# Side-chain replacements in a nanobody against a Fibrobacter DUF493 protein

The target, a DUF493 domain-containing protein from Fibrobacter sp.: MTQQKKAQITYPCNWTYKIIGLNKKSMIDASQAILNHHSYSLKDSNSSKSGKYISLEINLIVQNEEQRNNIYKEFVQHESIKMVI

The starting nanobody, numbered sequentially like the target: DVQLVESGGGLVHPGGSLRLSCAASGRTFSTFAMGWFRQAPGKDREFVAAINKDGELTYYADSVQGRFTISRDNDKNSVYLQMNSLKPEDTAVYYCAASDGLGKGMRRPQVDYWGRGTQVTVSS

Computed backbone of the complex, before any changes:
């Protein structure tokens, strides 16, 4: 029985993080602090329709898996970020 | 190690409902974010829903928003997916997922544990 292989990701590549929290300003500030000296885009997500939580999409070019994982960990650890998807 | 076992899948007519369950064994269930993903034949596994460790935050893919409800019971080490108003496009194998991400992460490459999956088929 063949195991499903993980998709290989070729770097550098475009990567999107979806971050969820309660306050848009603090989440934007968190993104700026985490992505200091990186070029990235940030936009509202349509998935914020519930009205209580705010969802933002962060898009940037990641150079390798280590960078991608480190950014993910920094978002997960930030007090203003309640979930990363 | 954590084992995840899904149940509750089956065959249902369009418009019908199913409730999926995922029982976790092992330690530290209450510290994980939990989620559901699904995979239709020939497609990549896609995000369906996530719930943080405390159960206070739930998040849904656009395609299921308003029809599916994720919940968890930390006393029973279980997570659930209530699936209402089912459509043929919901047909897939549904996988339970757990991530340590400080109880806040459910990005597919960062999922730590997967269940074996349960088949959901929505057909006339």
């Amino acid at each position: 029985m063949t195991q499903q292989k993980k998709a290989q990701i070729t770097y550098p590549c475009n990567w999107t993080y979806k971050i969820i929290g309660l306050n848009k300003k603090s989440m934007i500030d968190a993104s700026q602090a985490i992505l200091n000296h990186h070029s990235y885009s940030l936009k509202d997500s349509n998935s914020s329709k519930s009205g209580k939580y705010i969802s933002l999409e962060i898009n940037l070019i990641v150079q390798n898996e280590e960078q991608r994982n480190n950014i993910y960990k920094e978002f997960v650890q930030h007090e203003s970020i309640k979930m990363v998807i | 190690d954590v084992q995840l076992v899904e149940s509750g899948g089956g065959l249902v007519h369009p418009g019908g409902s199913l409730r999926l369950s995922c029982a976790a064994s092992g330690r530290t269930f209450s510290t994980f974010a939990m989620g559901w993903f699904r995979q239709a034949p020939g497609k990549d596994r896609e995000f369906v829903a996530a719930i943080n460790k405390d159960g206070e935050l739930t998040y849904y893919a656009d395609s299921v928003q308003g029809r599916f409800t994720i919940s968890r019971d930390n006393d029973k080490n279980s997570v659930y997916l209530q699936m209402n108003s089912l459509k043929p496009e919901d047909t897939a194998v549904y996988y339970c997922a757990a991530s340590d991400g400080l109880g806040k992460g459910m990005r597919r490459p960062q999922v730590d544990y997967w269940g074996r999956g349960t088949q959901v088929t929505v057909s006339s």

All complexes described here were modelled, and all binding outcomes are predictions drawn from those models, not measurements.

## Q110M

Replacing Q110 in the nanobody's CDR3 with methionine left the modelled interface about as good as before. Glutamine had hydrogen-bonded to target N69 and rested against Y72. Methionine gave up the bond but lay against both residues, so nonpolar contact may have compensated. The starting design remained the parent sequence, the best so far and the basis for the next design.

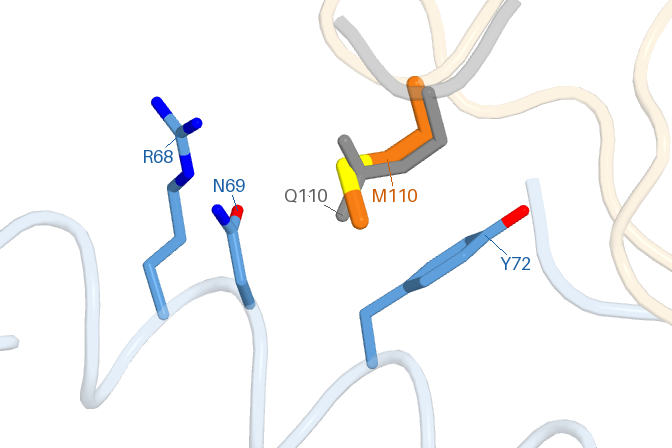
Q110M near target R68, N69 and Y72, with the old side chain in gray, the new one in orange and the target's residues in blue. Each close-up shows one of several predicted models, with close polar atoms joined by dashes; the description keeps to bonds found in a majority of the models.

## I51Q+S99R

The predicted effect of I51Q in CDR2 together with S99R in CDR3 was strongly negative. The original isoleucine had only grazed target M83, and the serine target Y72. Neither new residue could be placed reliably against the target. A polar group replacing a hydrophobic one, or a long charged chain replacing a small one, could have unsettled the loops, but their effects could not be separated. Both were dropped.

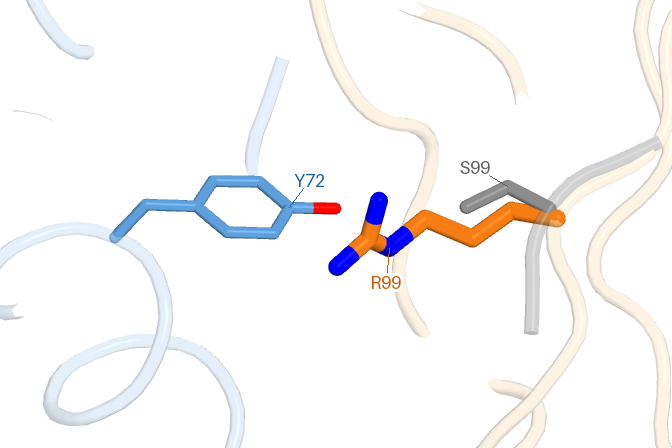
S99R near target Y72, with the variant laid onto the earlier design's pose.

## L102G

L102G, in CDR3, was computed to be roughly neutral. Leucine had leaned on V76 and Q77 in a target helix, whereas glycine made no consistent contact. Losing the whole side chain at so little cost suggests that this contact was peripheral. The parent sequence kept its leucine.

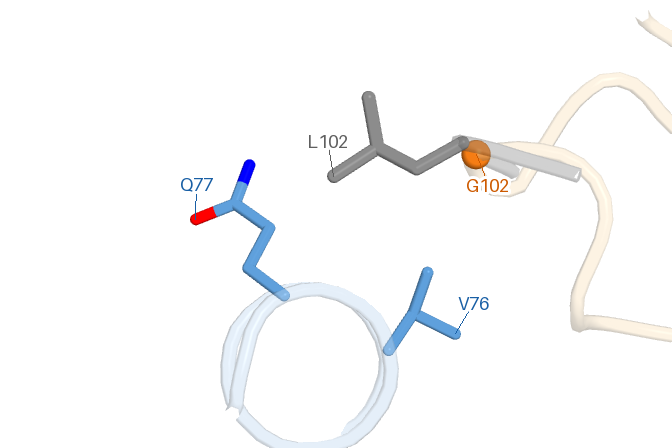
L102G beside target V76 and Q77.

## Y59L

With Y59L in CDR2, the modelled interface deteriorated. Tyrosine had hydrogen-bonded to target K18 and S47 while fitting against those residues, I20 and I85. The leucine variant had no dependable modelled position on the target. Leucine lacks both the broad ring and the hydroxyl, and this partly polar, partly hydrophobic patch probably suited that combination. Y59 stayed.

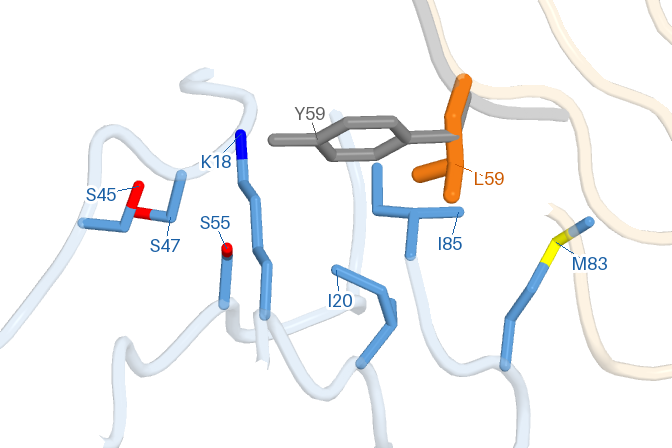
Y59L among target K18, I20, S45, S47, S55, M83 and I85.

## G101I

G101I made little difference to predicted binding. This CDR3 glycine had only brushed target Y72 and V76, while isoleucine settled against both and reached K73. There was evidently room for a branched side chain beside the helix, though the contacts do not explain why filling it brought no benefit. The replacement was not kept.

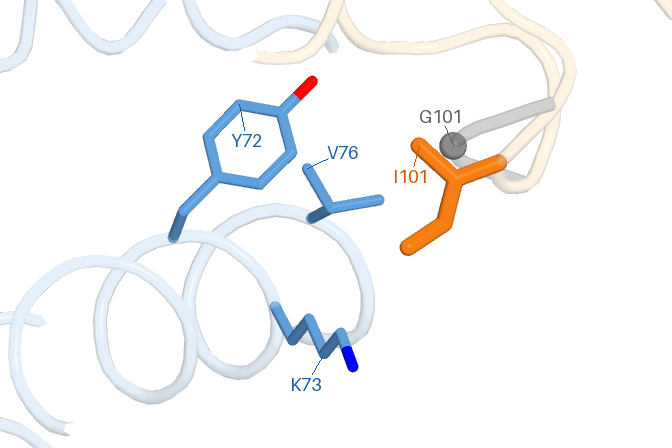
G101I alongside target Y72, K73 and V76.

## K104H

K104H, also in CDR3, was computed to be unfavorable. Lysine had hydrogen-bonded to the target backbone at V76, H78 and I81, touched V76 and K82, and paired its own backbone with that of target V84. The histidine variant's placement was uncertain. Lysine's flexible chain ends in a positive group well suited to the carbonyl oxygens exposed where a helix ends, and the shorter, mostly uncharged histidine probably could not stand in for it. The parent sequence was unchanged.

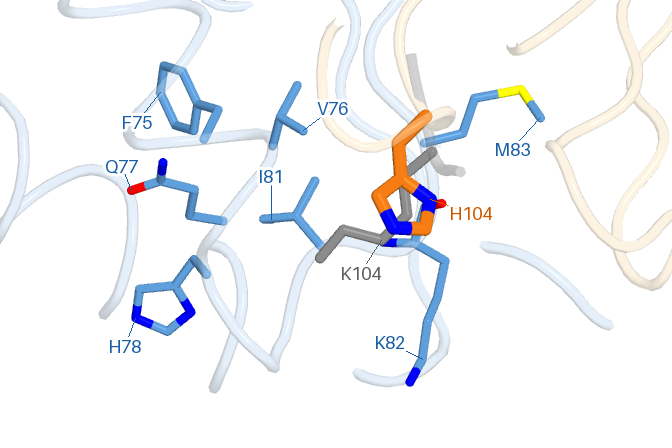
K104H near target F75, V76, Q77, H78, I81, K82 and M83.

## R108Q

The modelled interface improved with R108Q. Neither arginine nor glutamine at this CDR3 position made lasting contact with the target, so the contacts do not account for the gain. An indirect effect on loop shape or overall charge was possible. This design became the parent sequence.

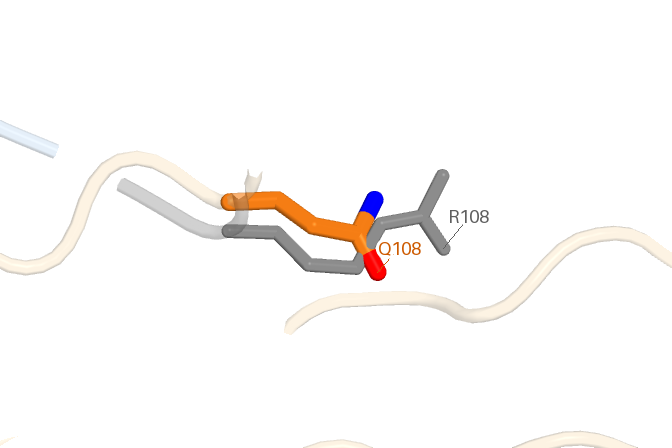
R108Q, with no target residue close enough to be drawn.

## R107A

Replacing the neighboring R107 with alanine had a positive predicted effect. Arginine had stretched across target W15, Y72 and I85 and hydrogen-bonded to the backbone of T16. Alanine retained only the contacts with Y72 and I85, while the nanobody's Y59 gained one with target S55.

A methyl group may have suited this largely hydrophobic spot better than a bulky charged chain, perhaps letting the nanobody settle a little differently. R107A joined R108Q in the parent sequence.

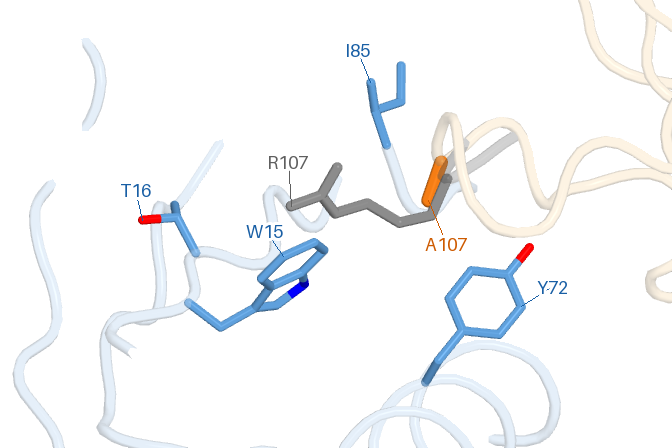
R107A among target W15, T16, Y72 and I85.

## A33F

A33F, in CDR1, was computed to be highly unfavorable. Alanine had made no regular contact with the target, and phenylalanine reached target M83. Although an aromatic ring and methionine often pair well, the nanobody's A50 and L57 already covered M83 in the starting design, so the ring may have crowded an occupied space. Alanine was retained.

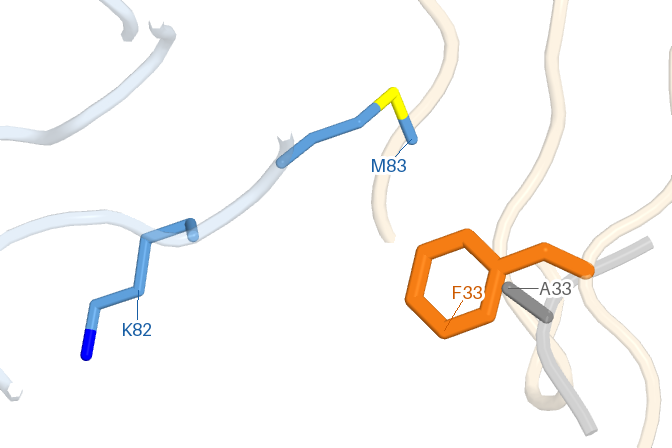
A33F near target K82 and M83.

## P109Y+Q110M

Combining P109Y and Q110M in CDR3 improved the modelled interface. Proline had sat against target W15 and R68. Tyrosine preserved those contacts, extended to Y72 and formed a hydrogen bond with W15. Methionine again traded glutamine's hydrogen bond to target N69 for close contact with N69 and Y72. The backbone of the nanobody's M106 also gained a hydrogen bond to Y72.

An aromatic ring with a polar tip seemed a good match for this cluster of aromatic and polar residues. Q110M alone had been neutral, which pointed toward the tyrosine, but that was in an earlier parent sequence and P109Y was never tried alone. Both replacements were carried forward.

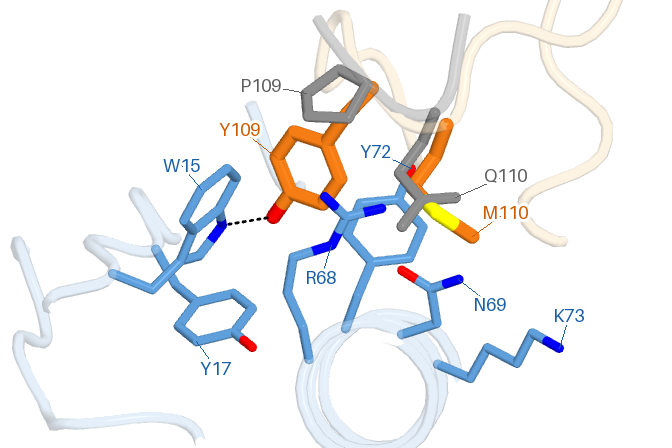
P109Y+Q110M among target W15, Y17, R68, N69, Y72 and K73.

## L57M+G101N

The predicted effect of L57M in CDR2 with G101N in CDR3 was negligible. Methionine maintained leucine's contacts with target Y53, K82 and M83 and added L22. Asparagine lay against target Y72 and V76, where glycine had only skimmed V76. The wider contact brought no clear advantage, and the pair was not adopted.

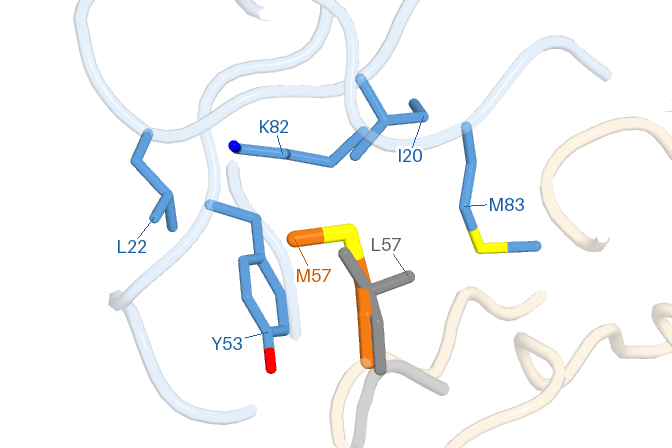
L57M beside target I20, L22, Y53, K82 and M83.

## L57M

On its own, L57M was also computed to be about neutral. Methionine again took over leucine's contacts with target Y53, K82 and M83, this time adding I20 instead of L22. The changing extra partner suggested a flexible chain without one preferred fit. Leucine stayed in the parent sequence.

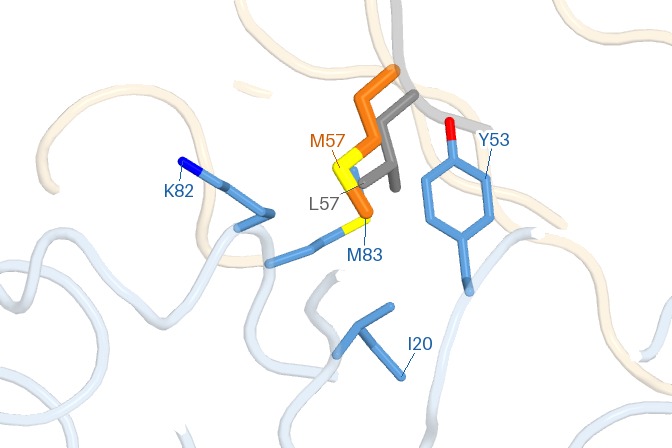
L57M against target I20, Y53, K82 and M83.

## I51L

The modelled interface was essentially unchanged by I51L. Both isomers at this CDR2 position made only glancing contact with target M83, and the swap preserved size and hydrophobicity. It was not kept, and it did not settle which replacement had been responsible for the predicted loss with I51Q+S99R.

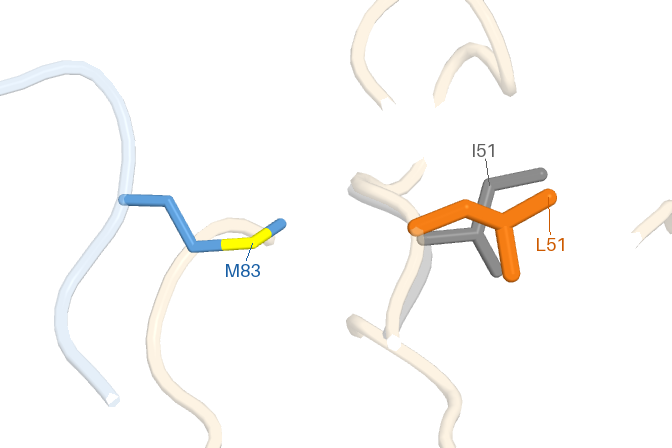
I51L near target M83.

## K104L

With K104L, the modelled interface deteriorated sharply. The backbone pairing with target V84 survived, but the hydrogen bonds to the backbone of V76, H78 and I81 disappeared, as did the contacts with V76 and K82. Leucine's side chain has no donor to offer carbonyl oxygens. Taken with K104H, this suggested that the site depended on lysine's reach and charged tip, and that the backbone pairing was not enough. K104 was retained.

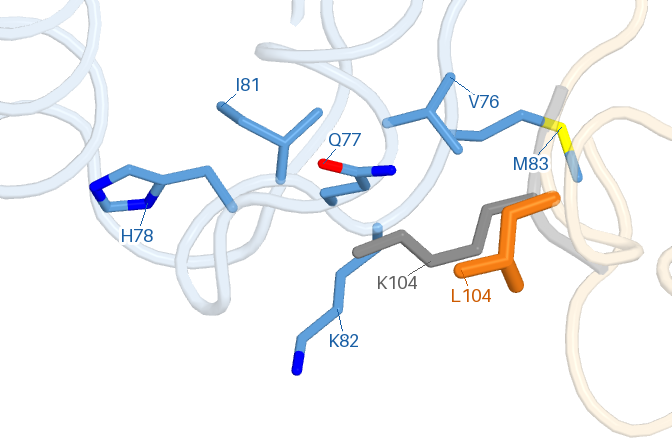
K104L near target V76, Q77, H78, I81, K82 and M83.

## L57I

L57I had no appreciable predicted effect. Isoleucine met the same target residues as leucine, namely Y53, K82 and M83. As with methionine, this patch appeared to accept a medium-sized hydrophobic side chain without much regard for its shape. The parent sequence stood.

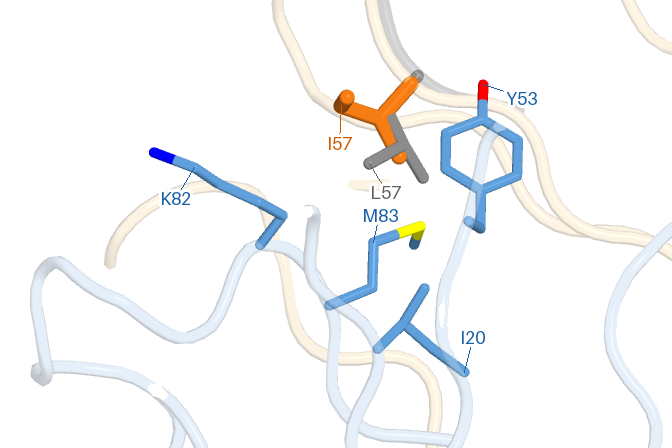
L57I beside target I20, Y53, K82 and M83.

## T58G+G101N

T58G in CDR2 plus G101N in CDR3 was computed to be neither favorable nor unfavorable. Position 58 had no persistent target contact as either threonine or glycine, despite lying between the nanobody's interface residues L57 and Y59. Asparagine once more turned glycine's faint touch on target V76 into fuller contact with Y72 and V76. Neither replacement was carried forward.

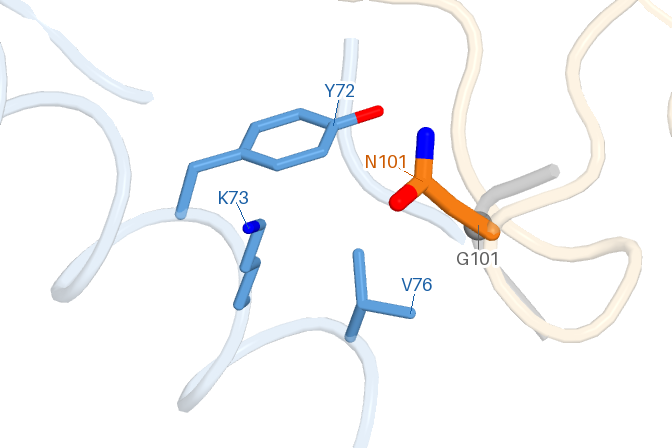
G101N near target Y72, K73 and V76.

## G101N

G101N alone left predicted binding about where it had been. Asparagine rested on target Y72 and V76, as it had in both paired designs, compared with glycine's marginal contact with V76. Since isoleucine had also been neutral here, this face of the helix seemed to tolerate polar and nonpolar neighbors without rewarding either. Glycine remained.

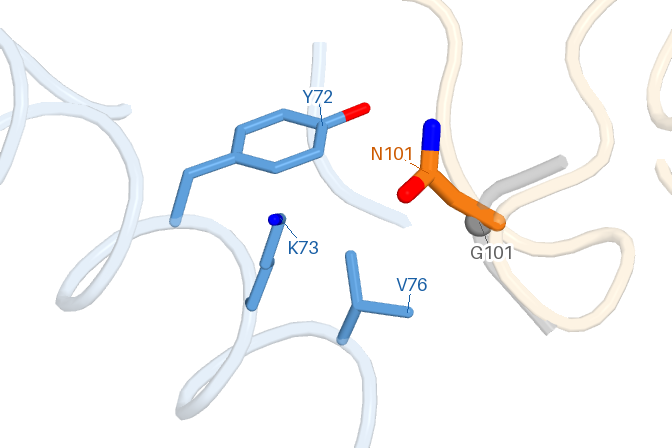
G101N alongside target Y72, K73 and V76.

## R107A+R108Q+P109Y+Q110M

The best design overall carried these consecutive CDR3 replacements. It was computed to be far more favorable than the starting nanobody, although confidence in its modelled interface was only moderate.

Its sequence: DVQLVESGGGLVHPGGSLRLSCAASGRTFSTFAMGWFRQAPGKDREFVAAINKDGELTYYADSVQGRFTISRDNDKNSVYLQMNSLKPEDTAVYYCAASDGLGKGMAQYMVDYWGRGTQVTVSS

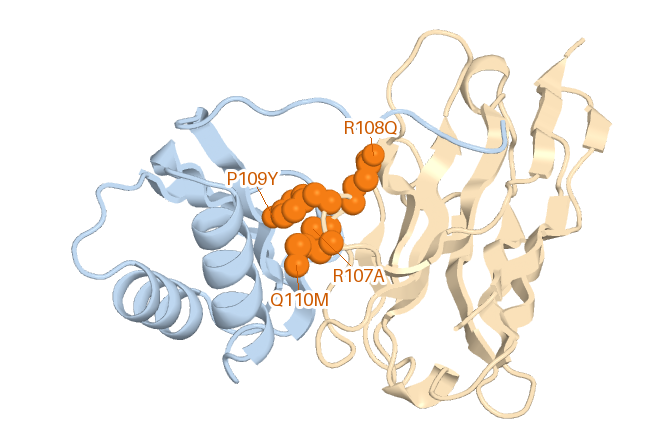
The whole final complex, with the target in pale blue, the nanobody in pale orange and the side chains that differ from the start as orange spheres.

## What this target wants from a binder

The predictions favored keeping lysine at nanobody position 104, where it could reach the target backbone at V76, H78 and I81. The main chains of K104 and M106 paired with target V84 beside it. They also favored tyrosine at 59, whose ring and hydroxyl served the mixed surface of target K18, I20, S47, S55 and I85. The nanobody's F47 and A50, never varied, added contacts with I85 and M83 respectively.

The gains came from the CDR3 stretch facing target W15, R68, N69, Y72 and I85. There the models preferred a small alanine at 107, and tyrosine at 109 together with methionine at 110. Glutamine was also preferred to arginine at 108, for reasons the contacts did not reveal.

Position 57 accepted leucine, isoleucine or methionine against target Y53, K82 and M83, while adding contact at 101 or removing it at 102 mattered little. The predictions argued against histidine or leucine at 104, leucine at 59, a bulky ring at 33 and the combination I51Q+S99R. Overall, they favored preserving the polar anchors and matching side-chain size to the available space over simply touching more of the target.